Recognition of a DUF3168 domain by a minibinder

The target was a DUF3168 domain-containing protein from Sphingomonadales.

Target sequence: MLADAIFQRLSGYAGLSALVGSRIYPSRAADGAGTPYVVHSEAAPIDQVPDLDGVGDLVEVRVQVDAWAETAITARQVGDQVRAALDDFTGTVGGVAIAHVTIAGGFDDYDADVSPILYRRTTDFTVTMNV

Starting minibinder, 72 residues: MKMYEYRVIADEINEGYILLPDRPITFDELTEEILKDLKDEDGIDYSNVEYDLEIYAVKDVDEEGRILPSPR

Predicted complex (target, then binder):
Amino acid sequence: MLADAIFQRLSGYAGLSALVGSRIYPSRAADGAGTPYVVHSEAAPIDQVPDLDGVGDLVEVRVQVDAWAETAITARQVGDQVRAALDDFTGTVGGVAIAHVTIAGGFDDYDADVSPILYRRTTDFTVTMNV
Amino acid sequence: MKMYEYRVIADEINEGYILLPDRPITFDELTEEILKDLKDEDGIDYSNVEYDLEIYAVKDVDEEGRILPSPR
């Protein structure tokens, strides 16, 4: 499953684990999670248009990874390590053959409705994988 | 420090913020910093793209980027 593969890649990347330890969560952070932490979410696969030859062995999946921290500087540092771990990655991890990963976009924002304010650096990736 | 919240509008809209020293800065200099950051960090290059840039908020922040509370 891609979510497990993303978790294994991120948790195995020393630059990221030095900042967040094991605080890497699918979909949402654990109740009472300390900061900084990472959340990753995977969209439904976007099939290629296969009408020419019917070969659908590659799919693209949009993956969003959020770096959350109590300062904007820390959120950026964590997000930069997420990008280093995933951008241009190729390999088999968690039983998933990842052909490549590219950055599709990103943004920075913050949640001012909590105390302390939490800052987020988000990166959107396009993951191409063999199925 | 200052946090400038921006929106770059082209075929896609890219929103974010940038943290800069608390010193006078022109709109052109601010634009250069934002576009450099987008290119360096996100790989998004606007040099051959028509875009608009909006700065829709400016906030005081401490040296770690925490938004400073209002004096109320």

All structures and binding outcomes described here are computed predictions, with no measurement behind them.

The first design carried D37→Y in the binder's helix. The starting sequence could not be placed reliably on the target, so D37 had no assignable partners. Predicted affinity rose, and this design became the parent. Y37 lay against target R76 and hydrogen-bonded to target D108. Tyrosine probably suited the site because its ring can rest on an arginine side chain and its hydroxyl can donate a hydrogen bond to a carboxylate, which aspartate would repel.

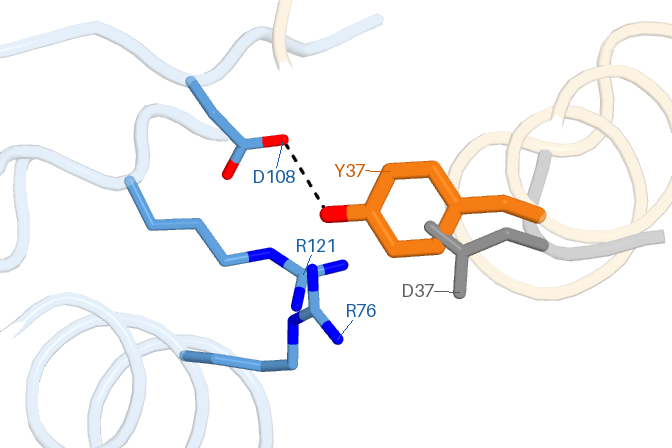
D37→Y near target R76, D108 and R121, with the old side chain gray, the new one orange and target residues blue. Here and below, any dashes link polar atoms that lie close in one sampled model; the text counts only contacts that most of the models share.

Next came R23→E, reversing the charge of a binder loop residue that had no lasting contact with the target. Predicted affinity was essentially unchanged, and the parent was kept. E23 found no partner either, so the charge probably lay too far away to matter.

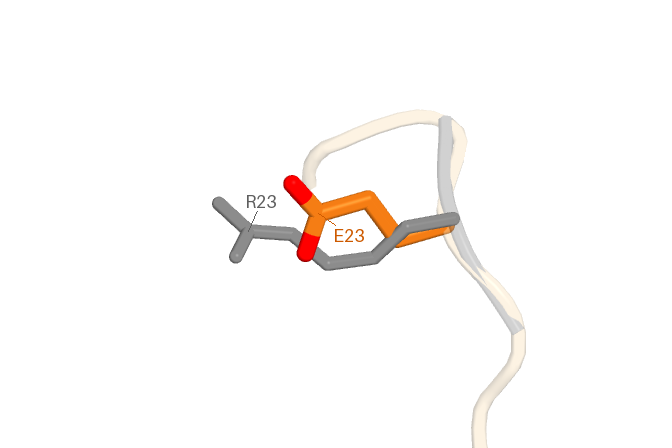
R23→E, with no target residue close enough to draw.

The following design combined Y17→W + E41→A. Y17, on the binder's second strand, had rested against target A72, D108, D109 and Y110. E41, in the helix, had formed salt bridges with target R83 and R121 and a backbone hydrogen bond with R83, but also sat near the like charge of D80. The result was a large predicted gain, and both replacements passed into the parent.

W17 kept the tyrosine's neighbors, reached target Y119, and made hydrogen bonds involving backbone atoms with R76 and D108. A41 hydrogen-bonded through its backbone to R121. Elsewhere, binder M3 met Y119, E15 paired backbone to backbone with D108, and D40 gained a backbone hydrogen bond to R83, while D42 lost its salt bridge to R83. The larger indole may have filled its site better, and alanine may have relieved repulsion from D80, but their contributions could not be separated.

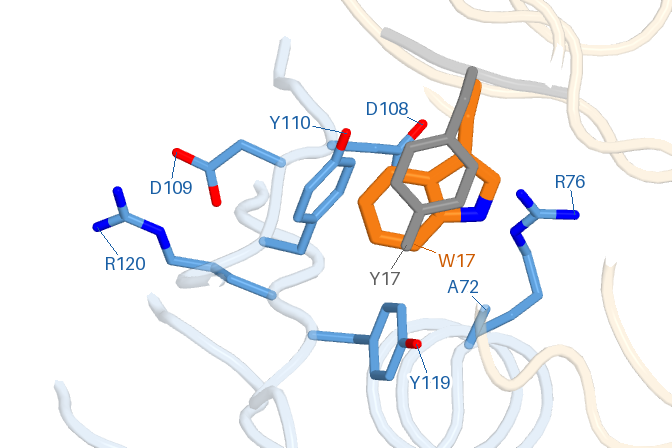
Y17→W among target A72, R76, D108, D109, Y110, Y119 and R120.

E63→K altered a binder loop residue that only grazed target I73. Predicted binding stayed about level, and the parent remained. Lysine grazed I73 in the same way, as might be expected where a flexible side chain has no charged partner.

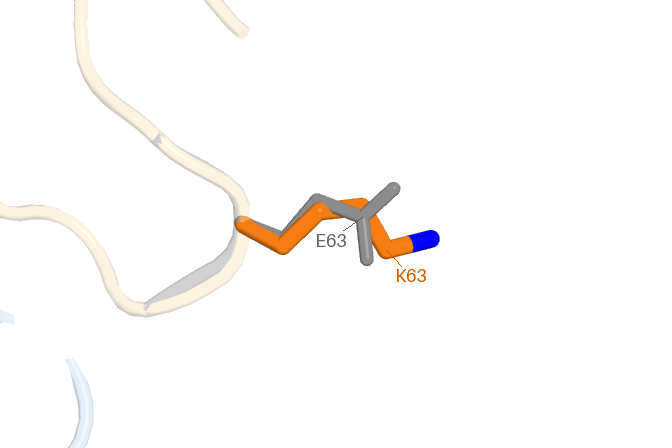
E63→K, with no target residue near enough to show.

On the binder's first strand, E5→V replaced a glutamate that both leaned on target Y110 and hydrogen-bonded to it. Predicted affinity fell sharply, and the design was set aside. Valine, short and unable to form a side-chain hydrogen bond, scarcely reached Y110. Binder Y37 also lost its packing against D108, and D40 and A41 their backbone hydrogen bonds to R83 and R121, although D42 regained its salt bridge with R83. Losing the polar link to Y110 may have shifted the binder as far away as its helix.

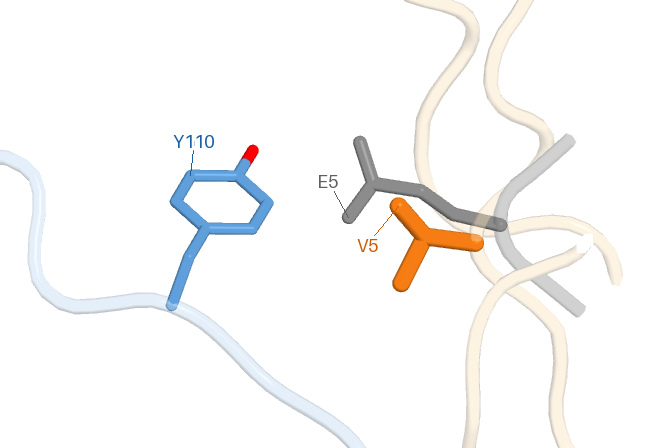
E5→V beside target Y110.

In E15→L + I67→K, both positions were at the interface. Binder E15 had paired its backbone with that of target D108, while the loop residue I67 had nestled against target Y110 and Y119 and made a backbone hydrogen bond to Y119. Predicted binding was much weaker, and neither replacement was kept. No dependable arrangement of the complex emerged. Lysine plausibly fitted poorly against the aromatic rings, and leucine might have disturbed the strand pairing, but either could have been responsible.

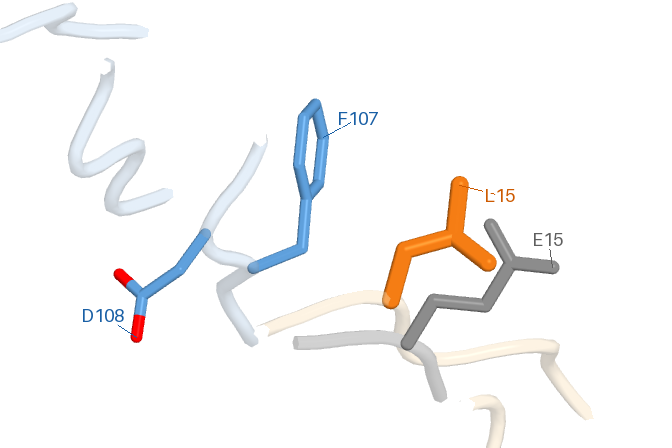
E15→L beside target F107 and D108.

L38→M changed a helix residue that had no persistent contact with the target. This replacement was predicted to stabilize the complex, and it joined the parent. M38 also stayed clear of the target, but binder L19 now lay against target A72. The more flexible methionine may have adjusted the binder's own packing, though the contacts offered no clear explanation.

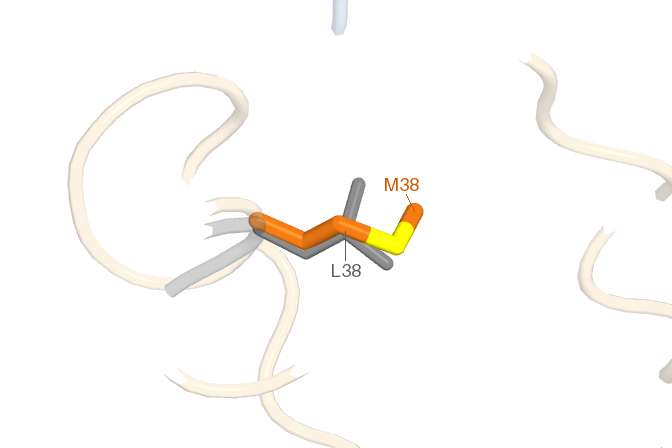
L38→M, with no target residue within drawing range.

P24→N exchanged a loop proline that lay outside the interface. There was no appreciable predicted gain or loss, so the parent stood. Asparagine made no lasting target contact, and the loop apparently did not need the rigidity of proline.

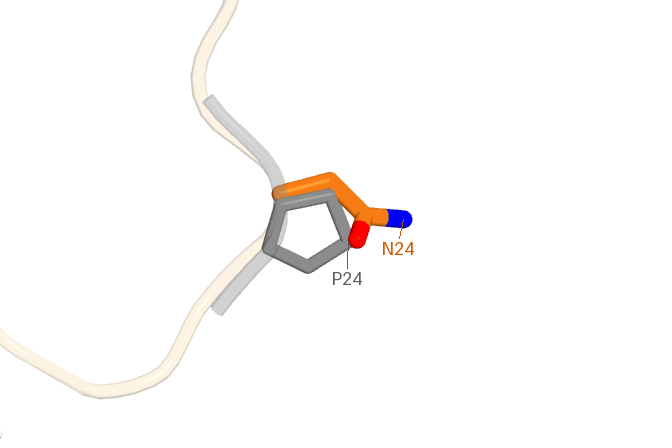
P24→N, with no target residue close enough to appear.

The same replacement was then paired with another in P24→N + Y46→L. Neither original loop residue had engaged the target. Predicted affinity held roughly steady, and the parent was retained. The new residues were also uninvolved. Binder W17 lost its packing on target R76 and its hydrogen bond to the D109 backbone, and L19 left A72, which suggested that these particular contacts could loosen at little cost.

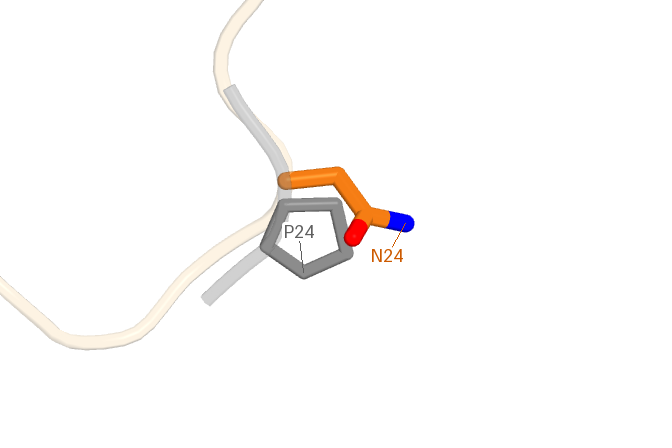
P24→N from the paired design, with no target residue near enough to draw.

R23→E + F27→E placed acidic residues at a loop position and a helix position, neither of which had held any contact with the target. Predicted binding was about as strong as before, and the pair was not adopted. Both glutamates remained without target partners, so the added negative charge probably had little to act on.

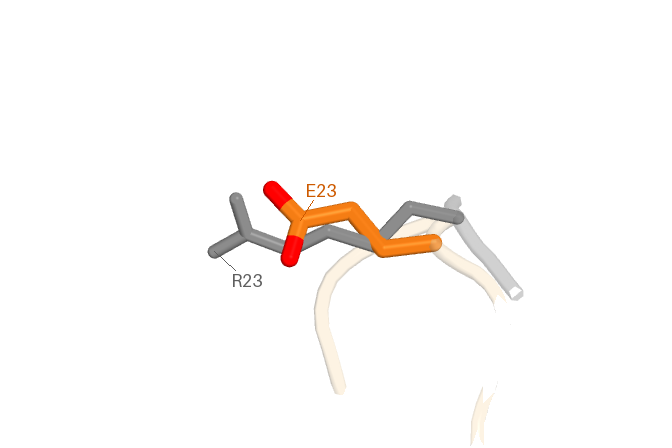
R23→E from the paired design, with no target residue in range.

Y46→L + Y56→L removed aromatic rings from a loop and from the binder's third strand, both away from the interface. Predicted affinity hardly moved, leaving the parent in place. The leucines did not engage the target. Binder L19 lost contact with target A72, and Y37 lost a hydrogen bond to R121, but neither interaction seemed essential.

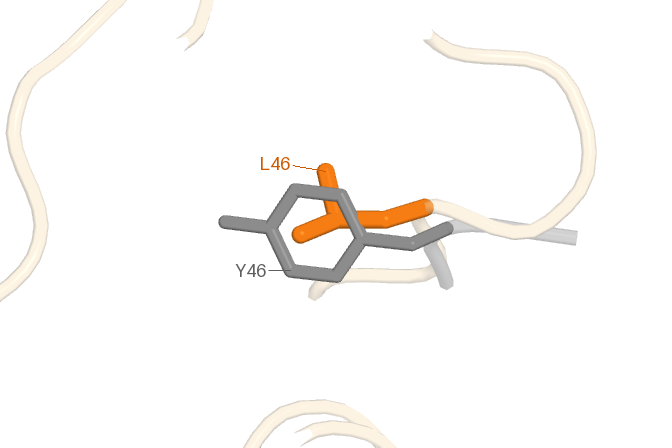
Y46→L, with no target residue close enough to show.

E5→I returned to the glutamate that packed against and hydrogen-bonded to target Y110. A large predicted loss followed, and E5 was retained. Isoleucine did pack against Y110, but it could not supply the hydrogen bond. Binder M3 lost contact with Y110, Y37 its packing on D108, and A41 its backbone hydrogen bond to R121, while the salt bridge between D42 and R83 returned. Together with the valine result, this suggested that nonpolar contact could not substitute for glutamate's hydrogen bond, although the branching near the backbone shared by both replacements may also have hurt.

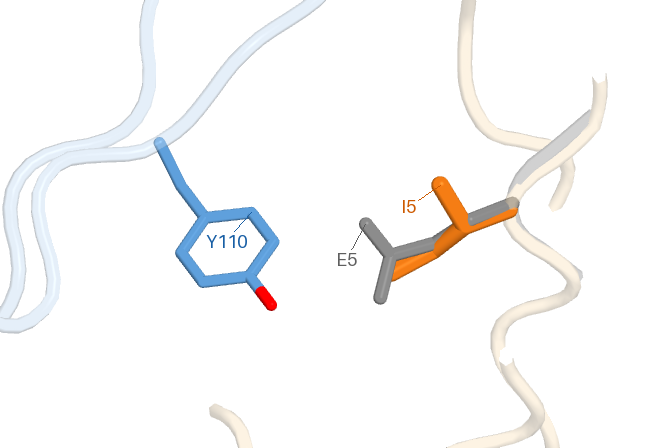
E5→I next to target Y110.

G43→D + G65→T gave side chains to two loop glycines. Binder G43 had brushed target I103, and G65 had lain just within reach of A72, I73 and Y119. Predicted affinity decreased greatly, and the parent was kept. The binder adopted a different placement, in which neither new residue held a target contact. Glycine permits tight approaches and backbone angles that other residues resist, so either replacement could have upset the original fit.

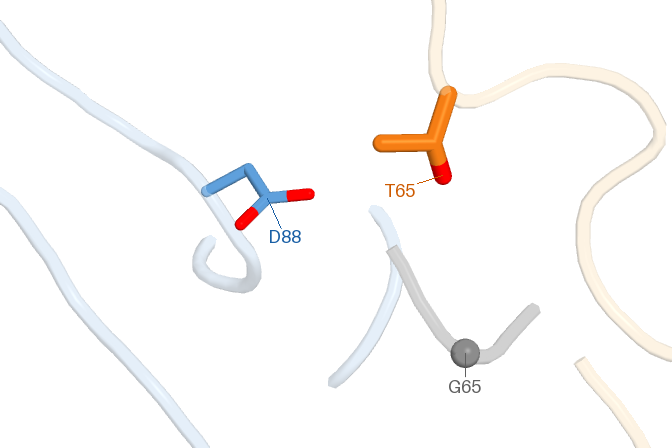
G65→T with target D88 drawn and the old binder overlaid on the new placement.

R23→E was tried alone again, now in the parent containing W17, A41 and M38, where R23 still had no target partner. Predicted affinity was once more about the same, and arginine stayed. E23 remained outside the interface, consistent with a position indifferent to charge.

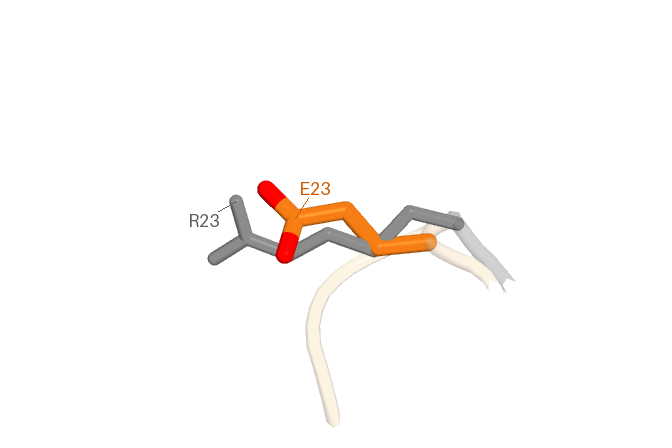
R23→E in the later parent, with no target residue near enough to appear.

Y46→L was also examined singly, at a loop position without steady target contact. It was predicted to leave the stability of the complex much as it was, and it was not carried forward. L46 touched no target residue consistently. Binder L19 again slipped off target A72, making that contact an unlikely sole explanation for the earlier predicted gain with M38.

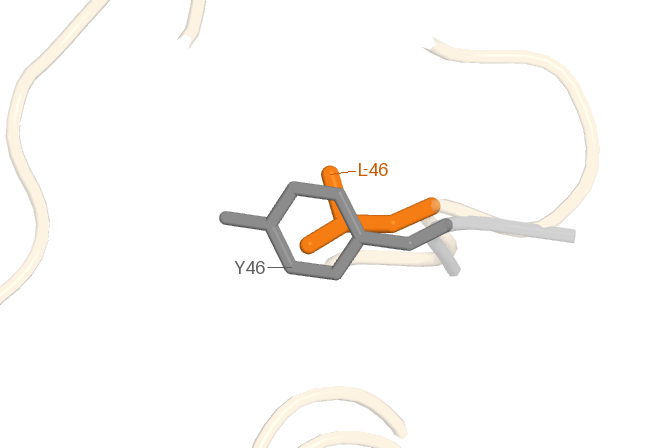
Y46→L alone, with no target residue within drawing range.

F27→E on its own replaced a helix phenylalanine that had not engaged the target. Predicted binding was neither clearly stronger nor weaker, and the parent continued. E27 likewise had no target partner, which probably explained why so marked a chemical change registered so little.

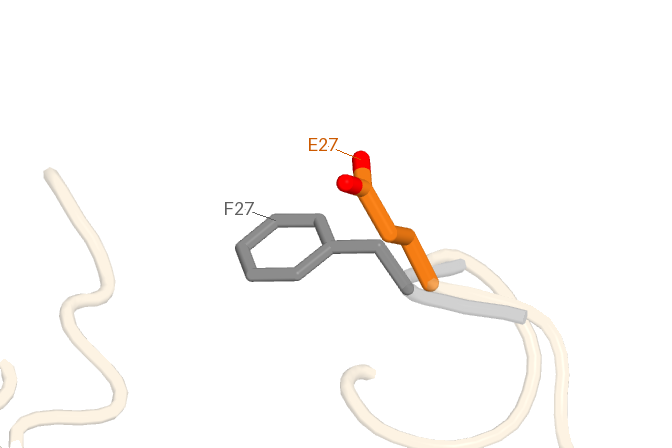
F27→E, with no target residue close enough to draw.

E63→N + G65→A altered the binder loop in which E63 skimmed target I73 and G65 skimmed A72, I73 and Y119. The pair was predicted to destabilize the complex severely and was dropped. The binder settled differently, with neither new residue in lasting contact. Because position 63 had tolerated lysine, suspicion fell on the loss of glycine, where even a methyl group might crowd the target or strain the turn. Asparagine's role could not be excluded.

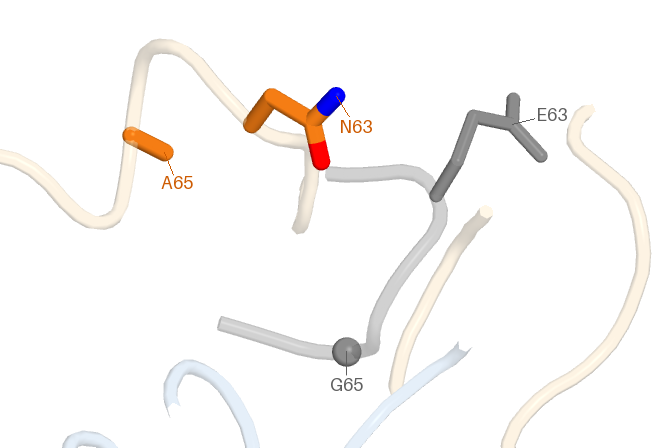
G65→A and E63→N, with the old binder overlaid on the new placement and no target residue in range.

W17→H + G65→F changed the same glycine at the edge of target A72, I73 and Y119, along with the tryptophan. Binder W17 had packed against A72, R76, D108 and D109 and made hydrogen bonds involving backbone atoms with R76, D108 and D109. Predicted affinity fell steeply, and the parent was unchanged. The complex no longer had a reliable geometry. Histidine offers less surface than tryptophan, and phenylalanine demands far more room than glycine, so both were plausible causes.

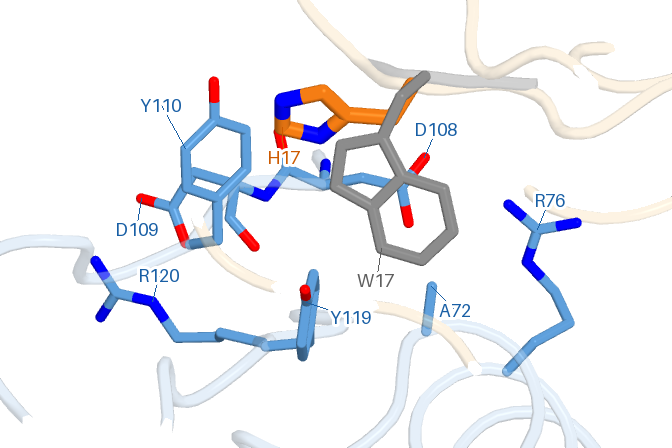
W17→H, overlaid on the earlier design's placement, among target A72, R76, D108, D109, Y110, Y119 and R120.

In A41→P + E64→S, binder A41 had hydrogen-bonded through its backbone to target R121. The loop residue E64 had rested on T71, made a backbone hydrogen bond with it, and paired backbone to backbone with I73. Predicted binding was far weaker, and the replacements were discarded. The binder could not be positioned with confidence. Proline may have distorted the helix, or the short serine may have lost the packing on T71, but the effects were not isolated.

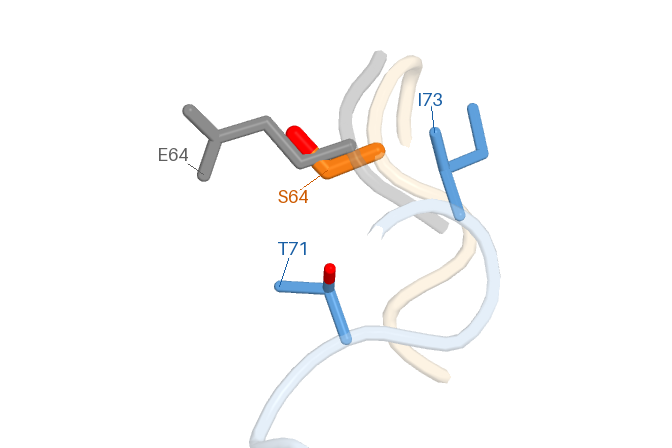
E64→S beside target T71 and I73.

The best design overall carried Y17→W + D37→Y + L38→M + E41→A. Its predicted binding was much stronger than that of the starting sequence, and its interface was modelled with confidence.

Final sequence: MKMYEYRVIADEINEGWILLPDRPITFDELTEEILKYMKDADGIDYSNVEYDLEIYAVKDVDEEGRILPSPR

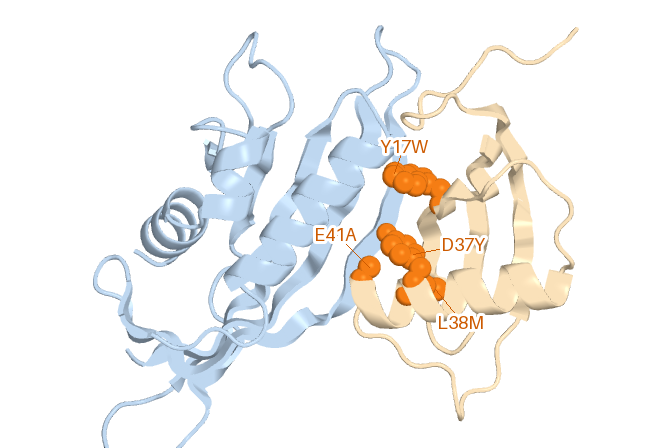
The whole final complex, with the target pale blue, the binder pale orange and the side chains that differ from the start shown as orange spheres.

Against this target, the predictions favored aromatic side chains that could both pack and hydrogen-bond around R76 and D108. Binder Y37 served this role and also reached R121, while W17, introduced together with the small, neutral A41, spanned target A72, R76, D108 and D109. At target Y110 they favored the hydrogen-bonding glutamate at binder position 5, with nonpolar M3 and I67 covering Y110 and Y119. Methionine was preferred to leucine at position 38, apparently for an indirect reason.

Backbone pairing tied binder E15 to target D108, D42 to G105 and E64 to I73, and D42 added a salt bridge with R121. Binder K59 hydrogen-bonded to Y110, L19 lay on A72 and I73, and R66 rested on T71, though none of these three was varied.

The predictions argued most directly against valine or isoleucine at position 5. Evidence from paired replacements also cautioned against any side chain at G65 and, less firmly, against leucine at 15, histidine at 17, proline at 41, aspartate at 43, serine at 64 and lysine at 67. Binder positions 23, 24, 27, 46, 56 and 63 had little or no contact with the target and offered room for variation, but no predicted gain.